Mutating a minibinder against a Paenibacillus LysM domain-containing protein

The target, a LysM domain-containing protein from Paenibacillus, possibly in part: MSHTVRPGESLYLIAQMYHVDWRDIANANGIMSPYNIYPGQVLIIPGGGSPKGGTCHHHVVQKGESLHIIATYYGTTWQTLAAMNHIKNPDLINPGLLLKIPC

The starting binder, a minibinder of 91 residues: SAFIRRQERRLARLEDPNISRRDLMRTVAQVRTGFRQFARRIRSSYLRLLARSIVDFARDIQKETDAKEIKDMADVFINHMKGAIAVARAQ

This is the structural model for those sequences.
């Protein structure tokens, strides 16, 4: 299974999300010291772990993003994001808003 | 902010290739305390998640005794701190 690195994430946090060891992620992806990862990088997650139900990711809304664009990026629907994040008017999301992203 | 500048100074110390194990562990403990206090006052749920993850990782480093393992963990810890600081600055 794979995971796209989000702003602020690290090998340690991603490993916690998938209940695996960060070293196993590093090994599976050929990442060596100093173990840097970057937003947008796609990681192979070994061991077949899945994130727990509920929130798998967080997303800080950027300029020019709509709920639909964000939902498409994460493989979900804007309706799901709106419901999960208690958004009454999806047209009024502003840059800087933190969204919970479902698994 | 004073919190961010303090963590940036600690980050610089951790990036010193000649840092002693004693100074590394002391700095990790200071980062843990700082982010734990920061997490209590953060309203952003994502930034709080990042801060708590840093606290947990610092604890794991403090338990480790193997020098090579500590070095590898410190590299990941540095990357983790940089990410959290970047998100904090964007808030």

The site on the target combined helical residues, including Tyr12, Leu13, Gln16, Trp22 and Arg23, with loops running from Arg6 to Ser10 and from Ser33 to Ile37. The binder's third helix lay along target Pro7, Gly8, Tyr12 and Leu13, while its fourth reached from Ser10 and Tyr12 to Trp22, Arg23 and the Ser33 loop.

All structures and outcomes here came from computer prediction, not from experiment. Each trial made one mutation in the working design, initially the starting binder, and only improvements were carried forward.

1. Asp72, in the binder's fourth helix, was changed to Met. The aspartate had rested against target Tyr35. The mutation was predicted to be tolerated, with no real gain. Methionine lay against both Tyr35 and Trp22 of the target, and binder His80 shifted its packing from target Tyr12 to Leu13. A greasy side chain suits aromatic neighbours, but apparently offered no net benefit here.

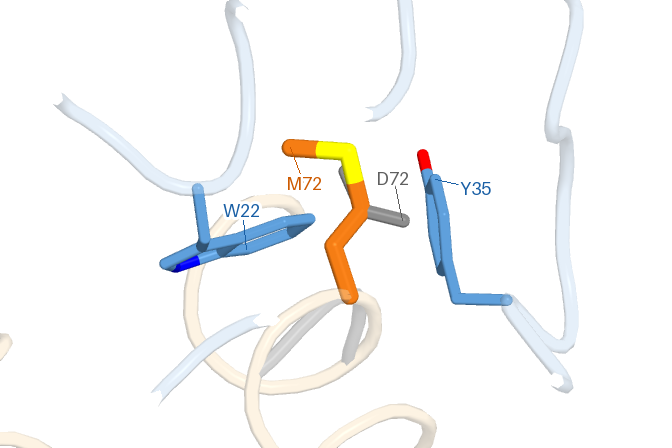
Asp72 to Met beside target Trp22 and Tyr35, with the old side chain in gray, the new one in orange and target residues in blue. Throughout, dashed lines are the polar contacts of just the one model drawn; only those that persist from model to model count as bonds in the text.

2. Leu49, which packed against target Leu13 from the third helix, was changed to Val. Predicted binding stayed about the same. The shorter valine only grazed Leu13, suggesting that close packing here contributed little.

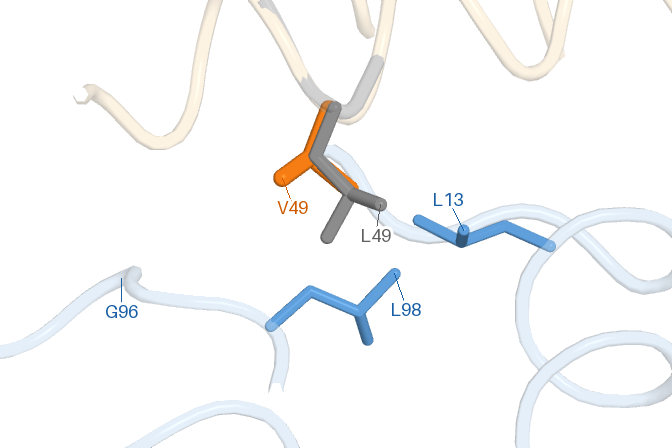
Leu49 to Val, with target Leu13, Gly96 and Leu98.

3. Asn79, in the fourth helix, was changed to Gln. It had brushed target Glu9, Ser10, Tyr35, Asn36 and Ile37. This variant was predicted to bind more weakly. Glutamine packed against target Asn36 and hydrogen bonded to it, but binder Leu50 came away from target Gly8, and binder Asp56 from target Tyr12. The longer, flexible amide may have gained its bond at the expense of the third helix's fit.

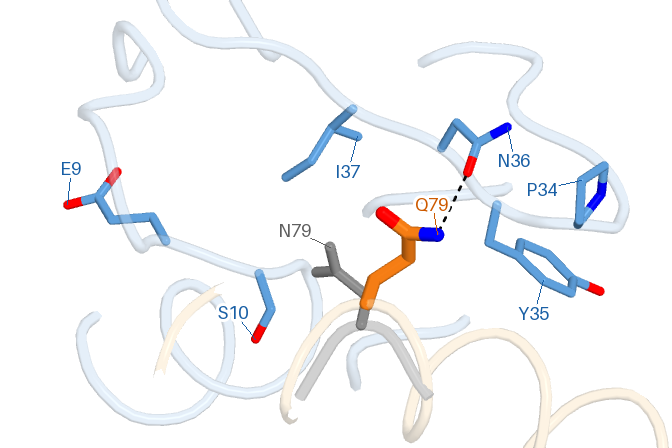
Asn79 to Gln, with target Glu9, Ser10 and Pro34 through Ile37.

4. Tyr46, in the third helix, was changed to Leu. The tyrosine had hydrogen bonded to the backbone of target Pro7. The prediction was that this would be damaging. Leucine, whose side chain cannot form that bond, lay against target Val60 instead. Binder Leu50 moved from target Gly8 to Leu13 and binder Asp56 left target Tyr12, although the fourth helix gained some contacts. Tyrosine may have helped seat the third helix on the Pro7 loop.

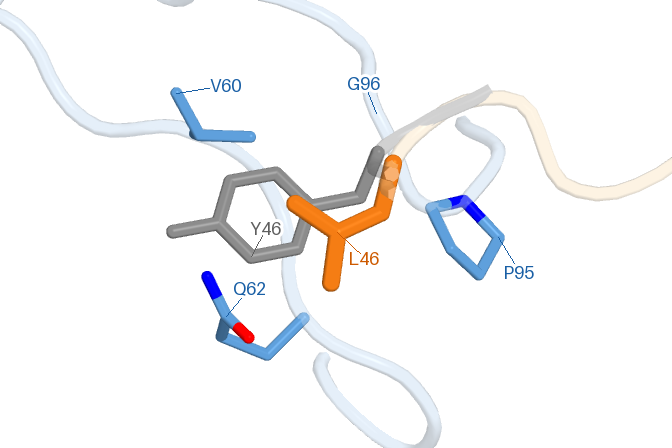
Tyr46 to Leu, with target Val60, Gln62, Pro95 and Gly96.

5. Gln91, the binder's last residue, had no persistent contact with the target and was changed to Val. The substitution was predicted to be harmless. Valine made no lasting contact either, so the chemistry of this terminal position probably mattered little.

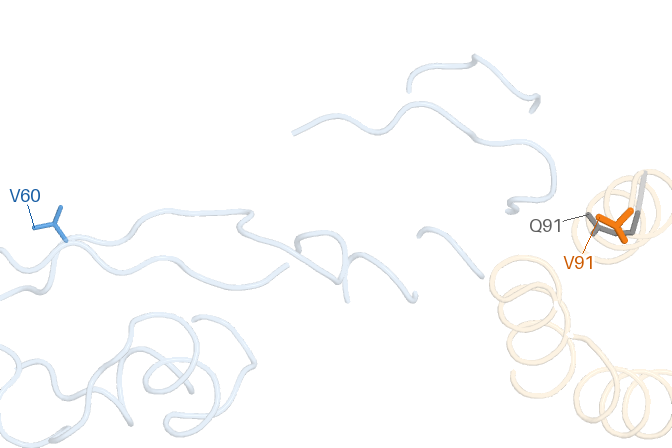
Gln91 to Val, with target Val60.

6. Val87, late in the fourth helix, was changed to Asn. It had lightly touched target Pro7 and Gly8. The predicted effect was neutral. Asparagine grazed target Val60, and the binder's Tyr46, Leu50 and Asp56 lost their respective contacts with target Pro7, Gly8 and Tyr12. New contacts may have compensated: binder Leu50 met target Leu13, binder Val76 met target Tyr12, and binder Asn79 bonded to the backbone of target Pro34.

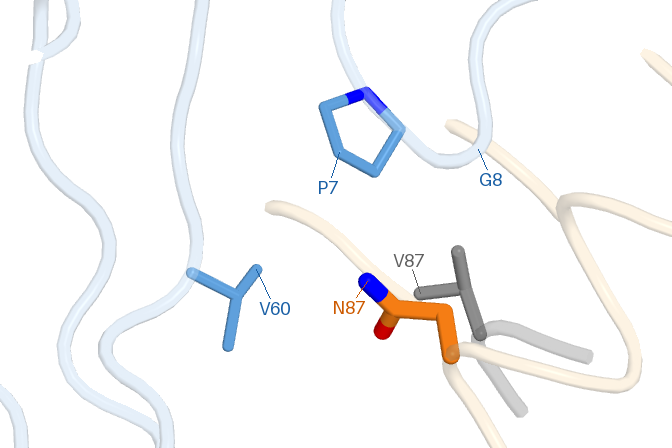
Val87 to Asn, with target Pro7, Gly8 and Val60.

7. Phe57, which packed against target Tyr12 from the third helix, was changed to Lys. Much weaker binding was predicted. Lysine still lay against Tyr12, though binder Asp56 no longer did. So small a change in contacts hardly explained the loss. More likely, a charged group was costly in a position suited to a nonpolar one.

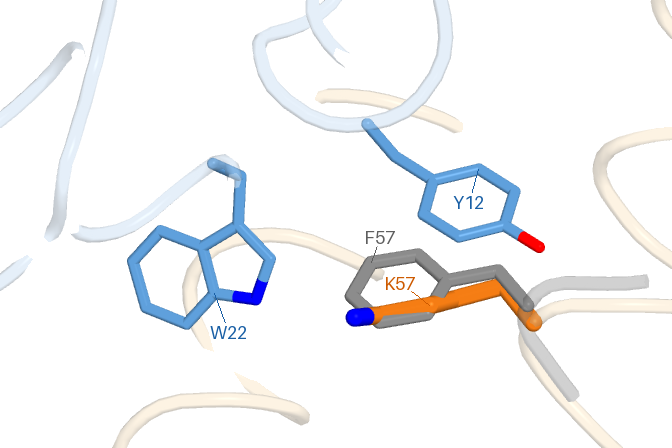
Phe57 to Lys, with target Tyr12 and Trp22.

8. Ala84, in the fourth helix, was changed to Lys. The alanine had just reached target Gly8. This mutation was predicted to be severely harmful. Lysine only skimmed target Leu13. Binder Asn79 gained bonds to the target backbone at Pro34 and Tyr35, but the third helix lost the same contacts as in trial 6. Since those losses had been tolerated there, the likelier cause was a long, charged side chain in a space fitted to a methyl group.

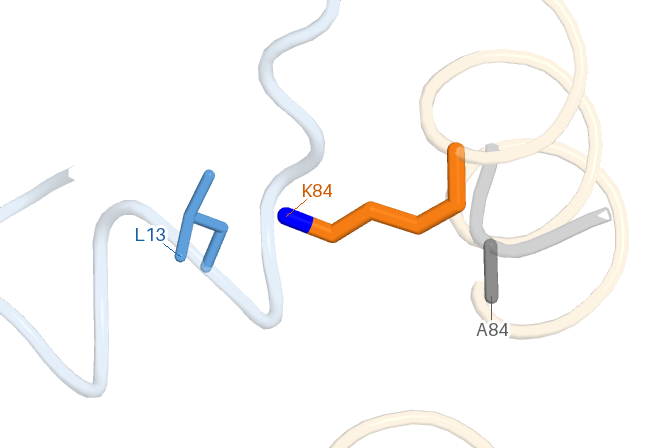
Ala84 to Lys, with target Leu13.

9. Tyr46, the hydrogen bond partner of the target's Pro7 backbone, was changed to Ile. The resulting design was predicted to bind more weakly. The binder shifted on the target, leaving isoleucine in glancing contact with target Leu98. As with leucine, the fourth helix gained contacts while the third lost its packing on target Gly8 and, through binder Asp56, on Tyr12. A nonpolar side chain alone seemed unable to replace tyrosine.

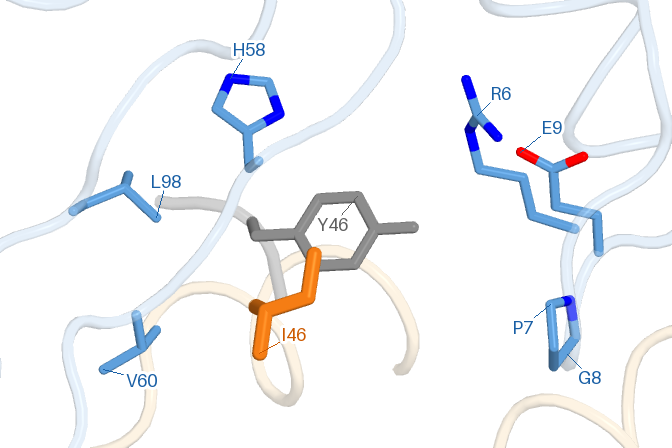
Tyr46 to Ile, with target Arg6 through Glu9, His58, Val60 and Leu98.

10. Ser53, in the third helix, was changed to Trp. The serine had sat at the edge of contact with target Tyr12 and Leu13. The change was predicted to be highly damaging. Tryptophan packed against target Leu13 and Gln16, but the binder was displaced, and both its Asp56 and its His80 lost their packing on target Tyr12. The large ring probably wedged apart surfaces that serine had allowed to meet.

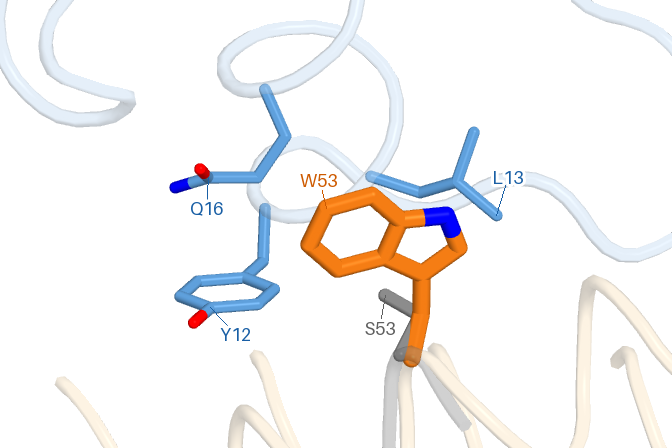
Ser53 to Trp, with target Tyr12, Leu13 and Gln16.

11. Asp72, lying against target Tyr35, was changed to Leu. The mutation was predicted to be harmless, but no more than that. Leucine kept the Tyr35 contact, and binder His80 again traded target Tyr12 for Leu13. With aspartate, methionine and leucine faring alike, this position seemed to need neither a charge nor a hydrophobic group in particular.

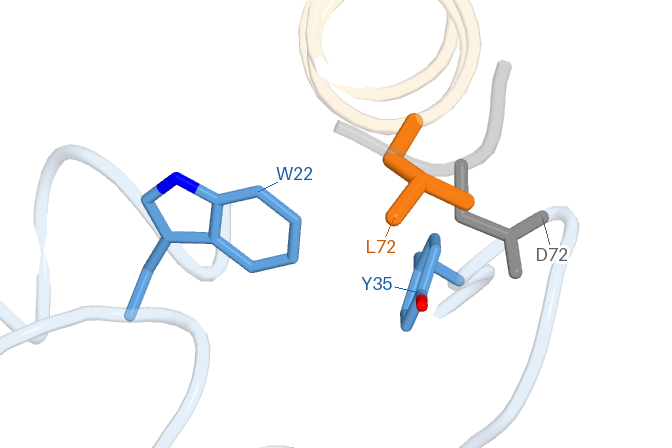
Asp72 to Leu, with target Trp22 and Tyr35.

12. Leu49, the binder residue resting on target Leu13, was changed to Ile. No appreciable change in binding was predicted. Like valine, isoleucine made only slight contact with Leu13, which supported the view that this packing was dispensable.

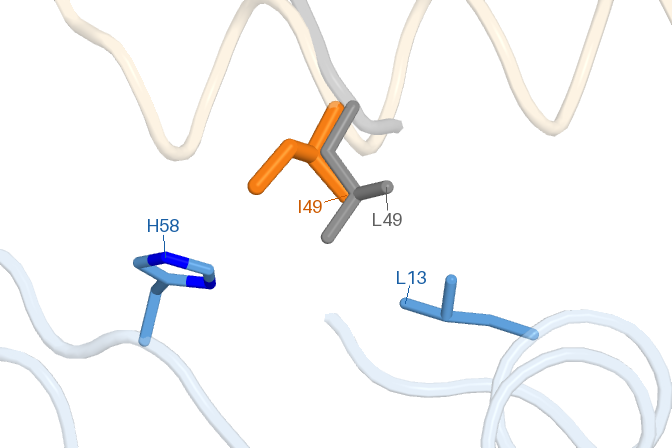
Leu49 to Ile, with target Leu13 and His58.

13. Tyr46 was changed to Arg, replacing the phenol that bonded to the backbone of target Pro7. This was predicted to be harmful. Arginine kept the bond but brought its positive charge close to target Arg6. Binder His80 gained target Leu13, while binder Leu50 lost target Gly8, as it had with every replacement of Tyr46. Repulsion may have contributed, and the series suggested that the position favored a rigid, uncharged ring together with a hydrogen bond donor.

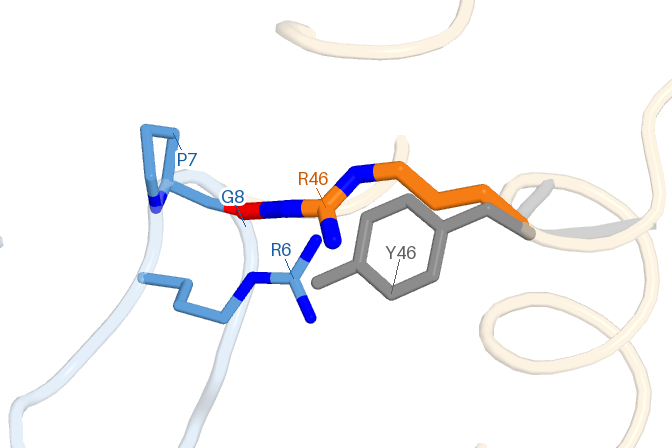
Tyr46 to Arg, with target Arg6, Pro7 and Gly8.

14. Phe57, the third helix's aromatic contact with target Tyr12, was changed to Leu. The variant was predicted to bind more tightly and became the working design. Leucine still packed against Tyr12. Binder Asp72 now reached target Trp22, and binder His80 moved from target Tyr12 to Leu13 and bonded to the backbone of target Gly8. Unlike lysine, leucine kept the position nonpolar, and its smaller size may have let the fourth helix settle more closely.

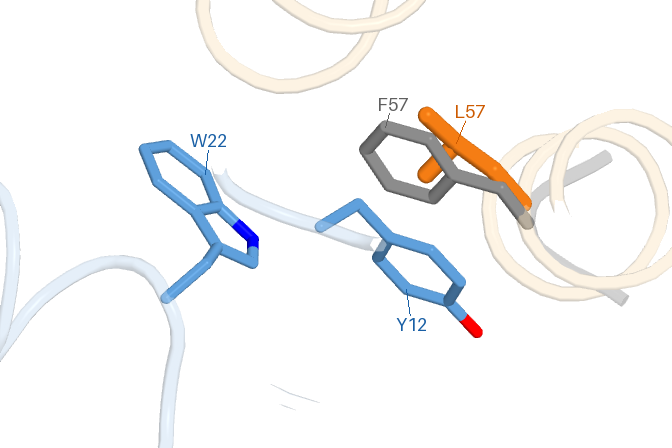
Phe57 to Leu, with target Tyr12 and Trp22.

15. His80, in the fourth helix, was changed to Phe. The histidine had hydrogen bonded to target Ser10 and the Gly8 backbone, and packed against target Ser10 and Leu13. The mutation was predicted to be advantageous, and it joined Leu57 in the working design. Phenylalanine kept the packing and gave up the hydrogen bonds. Polar groups must shed water to bond within an interface, so a nonpolar ring beside Leu13 was plausibly the better bargain.

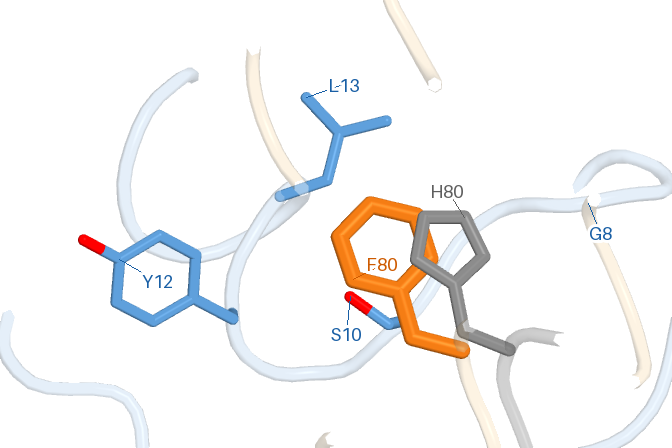
His80 to Phe, with target Gly8, Ser10, Tyr12 and Leu13.

16. Asn79, which in the working design hydrogen bonded to target Asn36, was changed to His. The exchange was predicted to be tolerated, without improvement, and Asn79 stayed. Histidine kept that bond, packed against target Asn36 and Ile37, and bonded to the Ile37 backbone. As with glutamine earlier, added contact with this loop brought no predicted gain, perhaps because polar groups were already well served there by water.

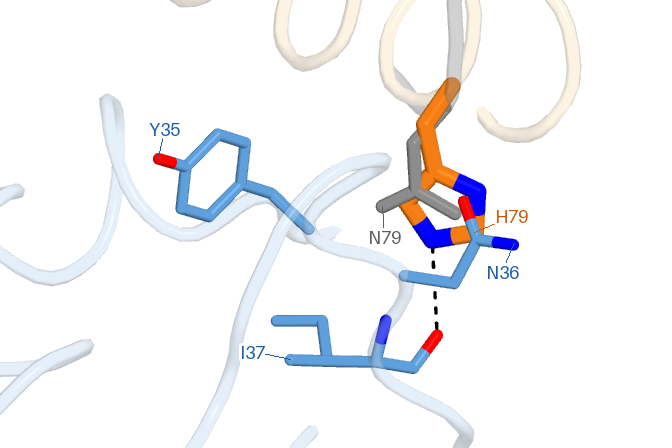
Asn79 to His, with target Tyr35, Asn36 and Ile37.

17. Leu50, which covered target Gly8 from the third helix, was changed to Phe. Weaker binding was predicted. The ring touched target Leu13 as well as Gly8, but binder Tyr46 lost the packing against target Arg6 that it had in the working design. The extra bulk may have disturbed this neighbour one helical turn away.

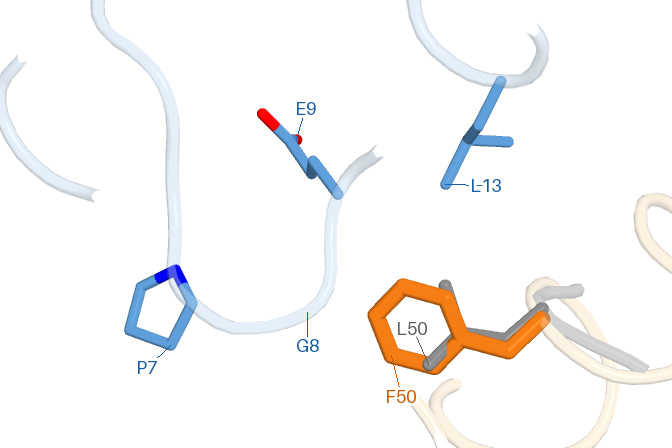
Leu50 to Phe, with target Pro7, Gly8, Glu9 and Leu13.

18. Asp75, in the fourth helix, was changed to Glu. It had hydrogen bonded to target Ser33 and leaned on target Pro34. Predicted binding was essentially unchanged. Glutamate preserved both interactions, so there appeared to be room for a carboxylate of either length.

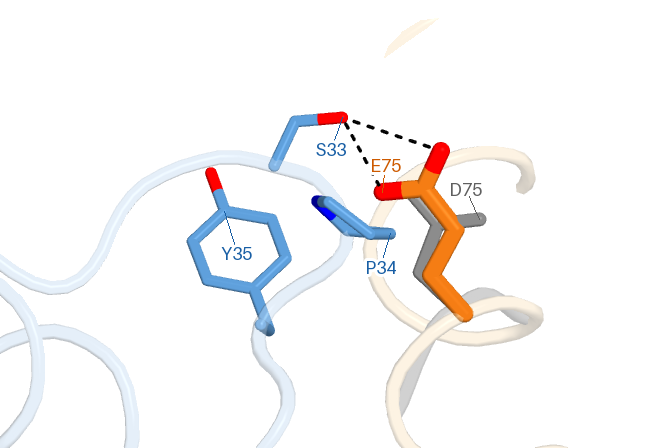
Asp75 to Glu, with target Ser33, Pro34 and Tyr35.

19. Phe80, packed against target Ser10 and Leu13, was changed to Gln. The mutation was predicted to be damaging, and phenylalanine was retained. Glutamine packed against Ser10 and hydrogen bonded to it, but lost Leu13. Since histidine had also ranked below phenylalanine, nonpolar packing seemed to be worth more here than a bond to the serine.

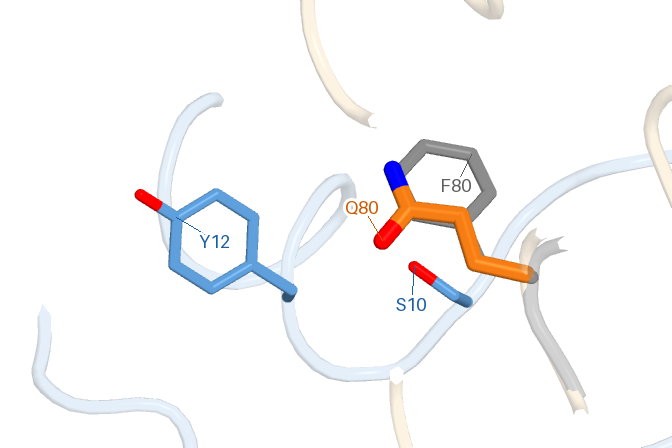
Phe80 to Gln, with target Ser10 and Tyr12.

The best design overall carried Phe57 to Leu and His80 to Phe. It was predicted to bind far more tightly than the starting binder, and its interface was modelled with confidence.

Its sequence: SAFIRRQERRLARLEDPNISRRDLMRTVAQVRTGFRQFARRIRSSYLRLLARSIVDLARDIQKETDAKEIKDMADVFINFMKGAIAVARAQ

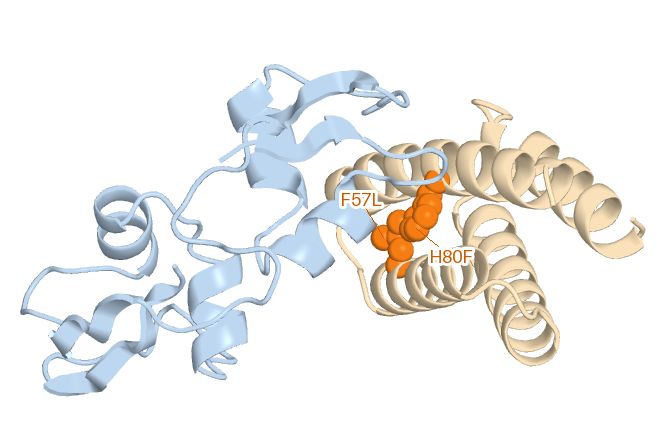
The final complex, with the target in pale blue, the binder in pale orange and the side chains that differ from the start as orange spheres.

For this target, the predictions favored a snug, nonpolar centre: binder Leu57 against target Tyr12, and binder Phe80 against target Ser10 and Leu13. Over the target's Arg6 to Gly8 loop, they favored tyrosine at binder position 46, bonded to the Pro7 backbone, with leucine at 50. Small residues were preferred at binder positions 53 and 84, and Ser53 ended up packed against target Leu13 and bonded to Gln16.

Around this centre, binder Val76 packed against target Trp22 and Tyr35, binder Asp60 bonded to target Tyr12, and binder Glu69 formed a salt bridge with target Arg23, though none of these was tested. Either acidic residue served at binder position 75, and asparagine or histidine at 79. Positions 49, 72, 87 and 91 accepted the substitutions tried.

The predictions argued against lysine at binder positions 57 and 84, large rings at 50 and 53, aliphatic or positively charged replacements at 46, glutamine at 79 and polar side chains at 80. Extra contacts or hydrogen bonds were not in themselves a sign of tighter predicted binding.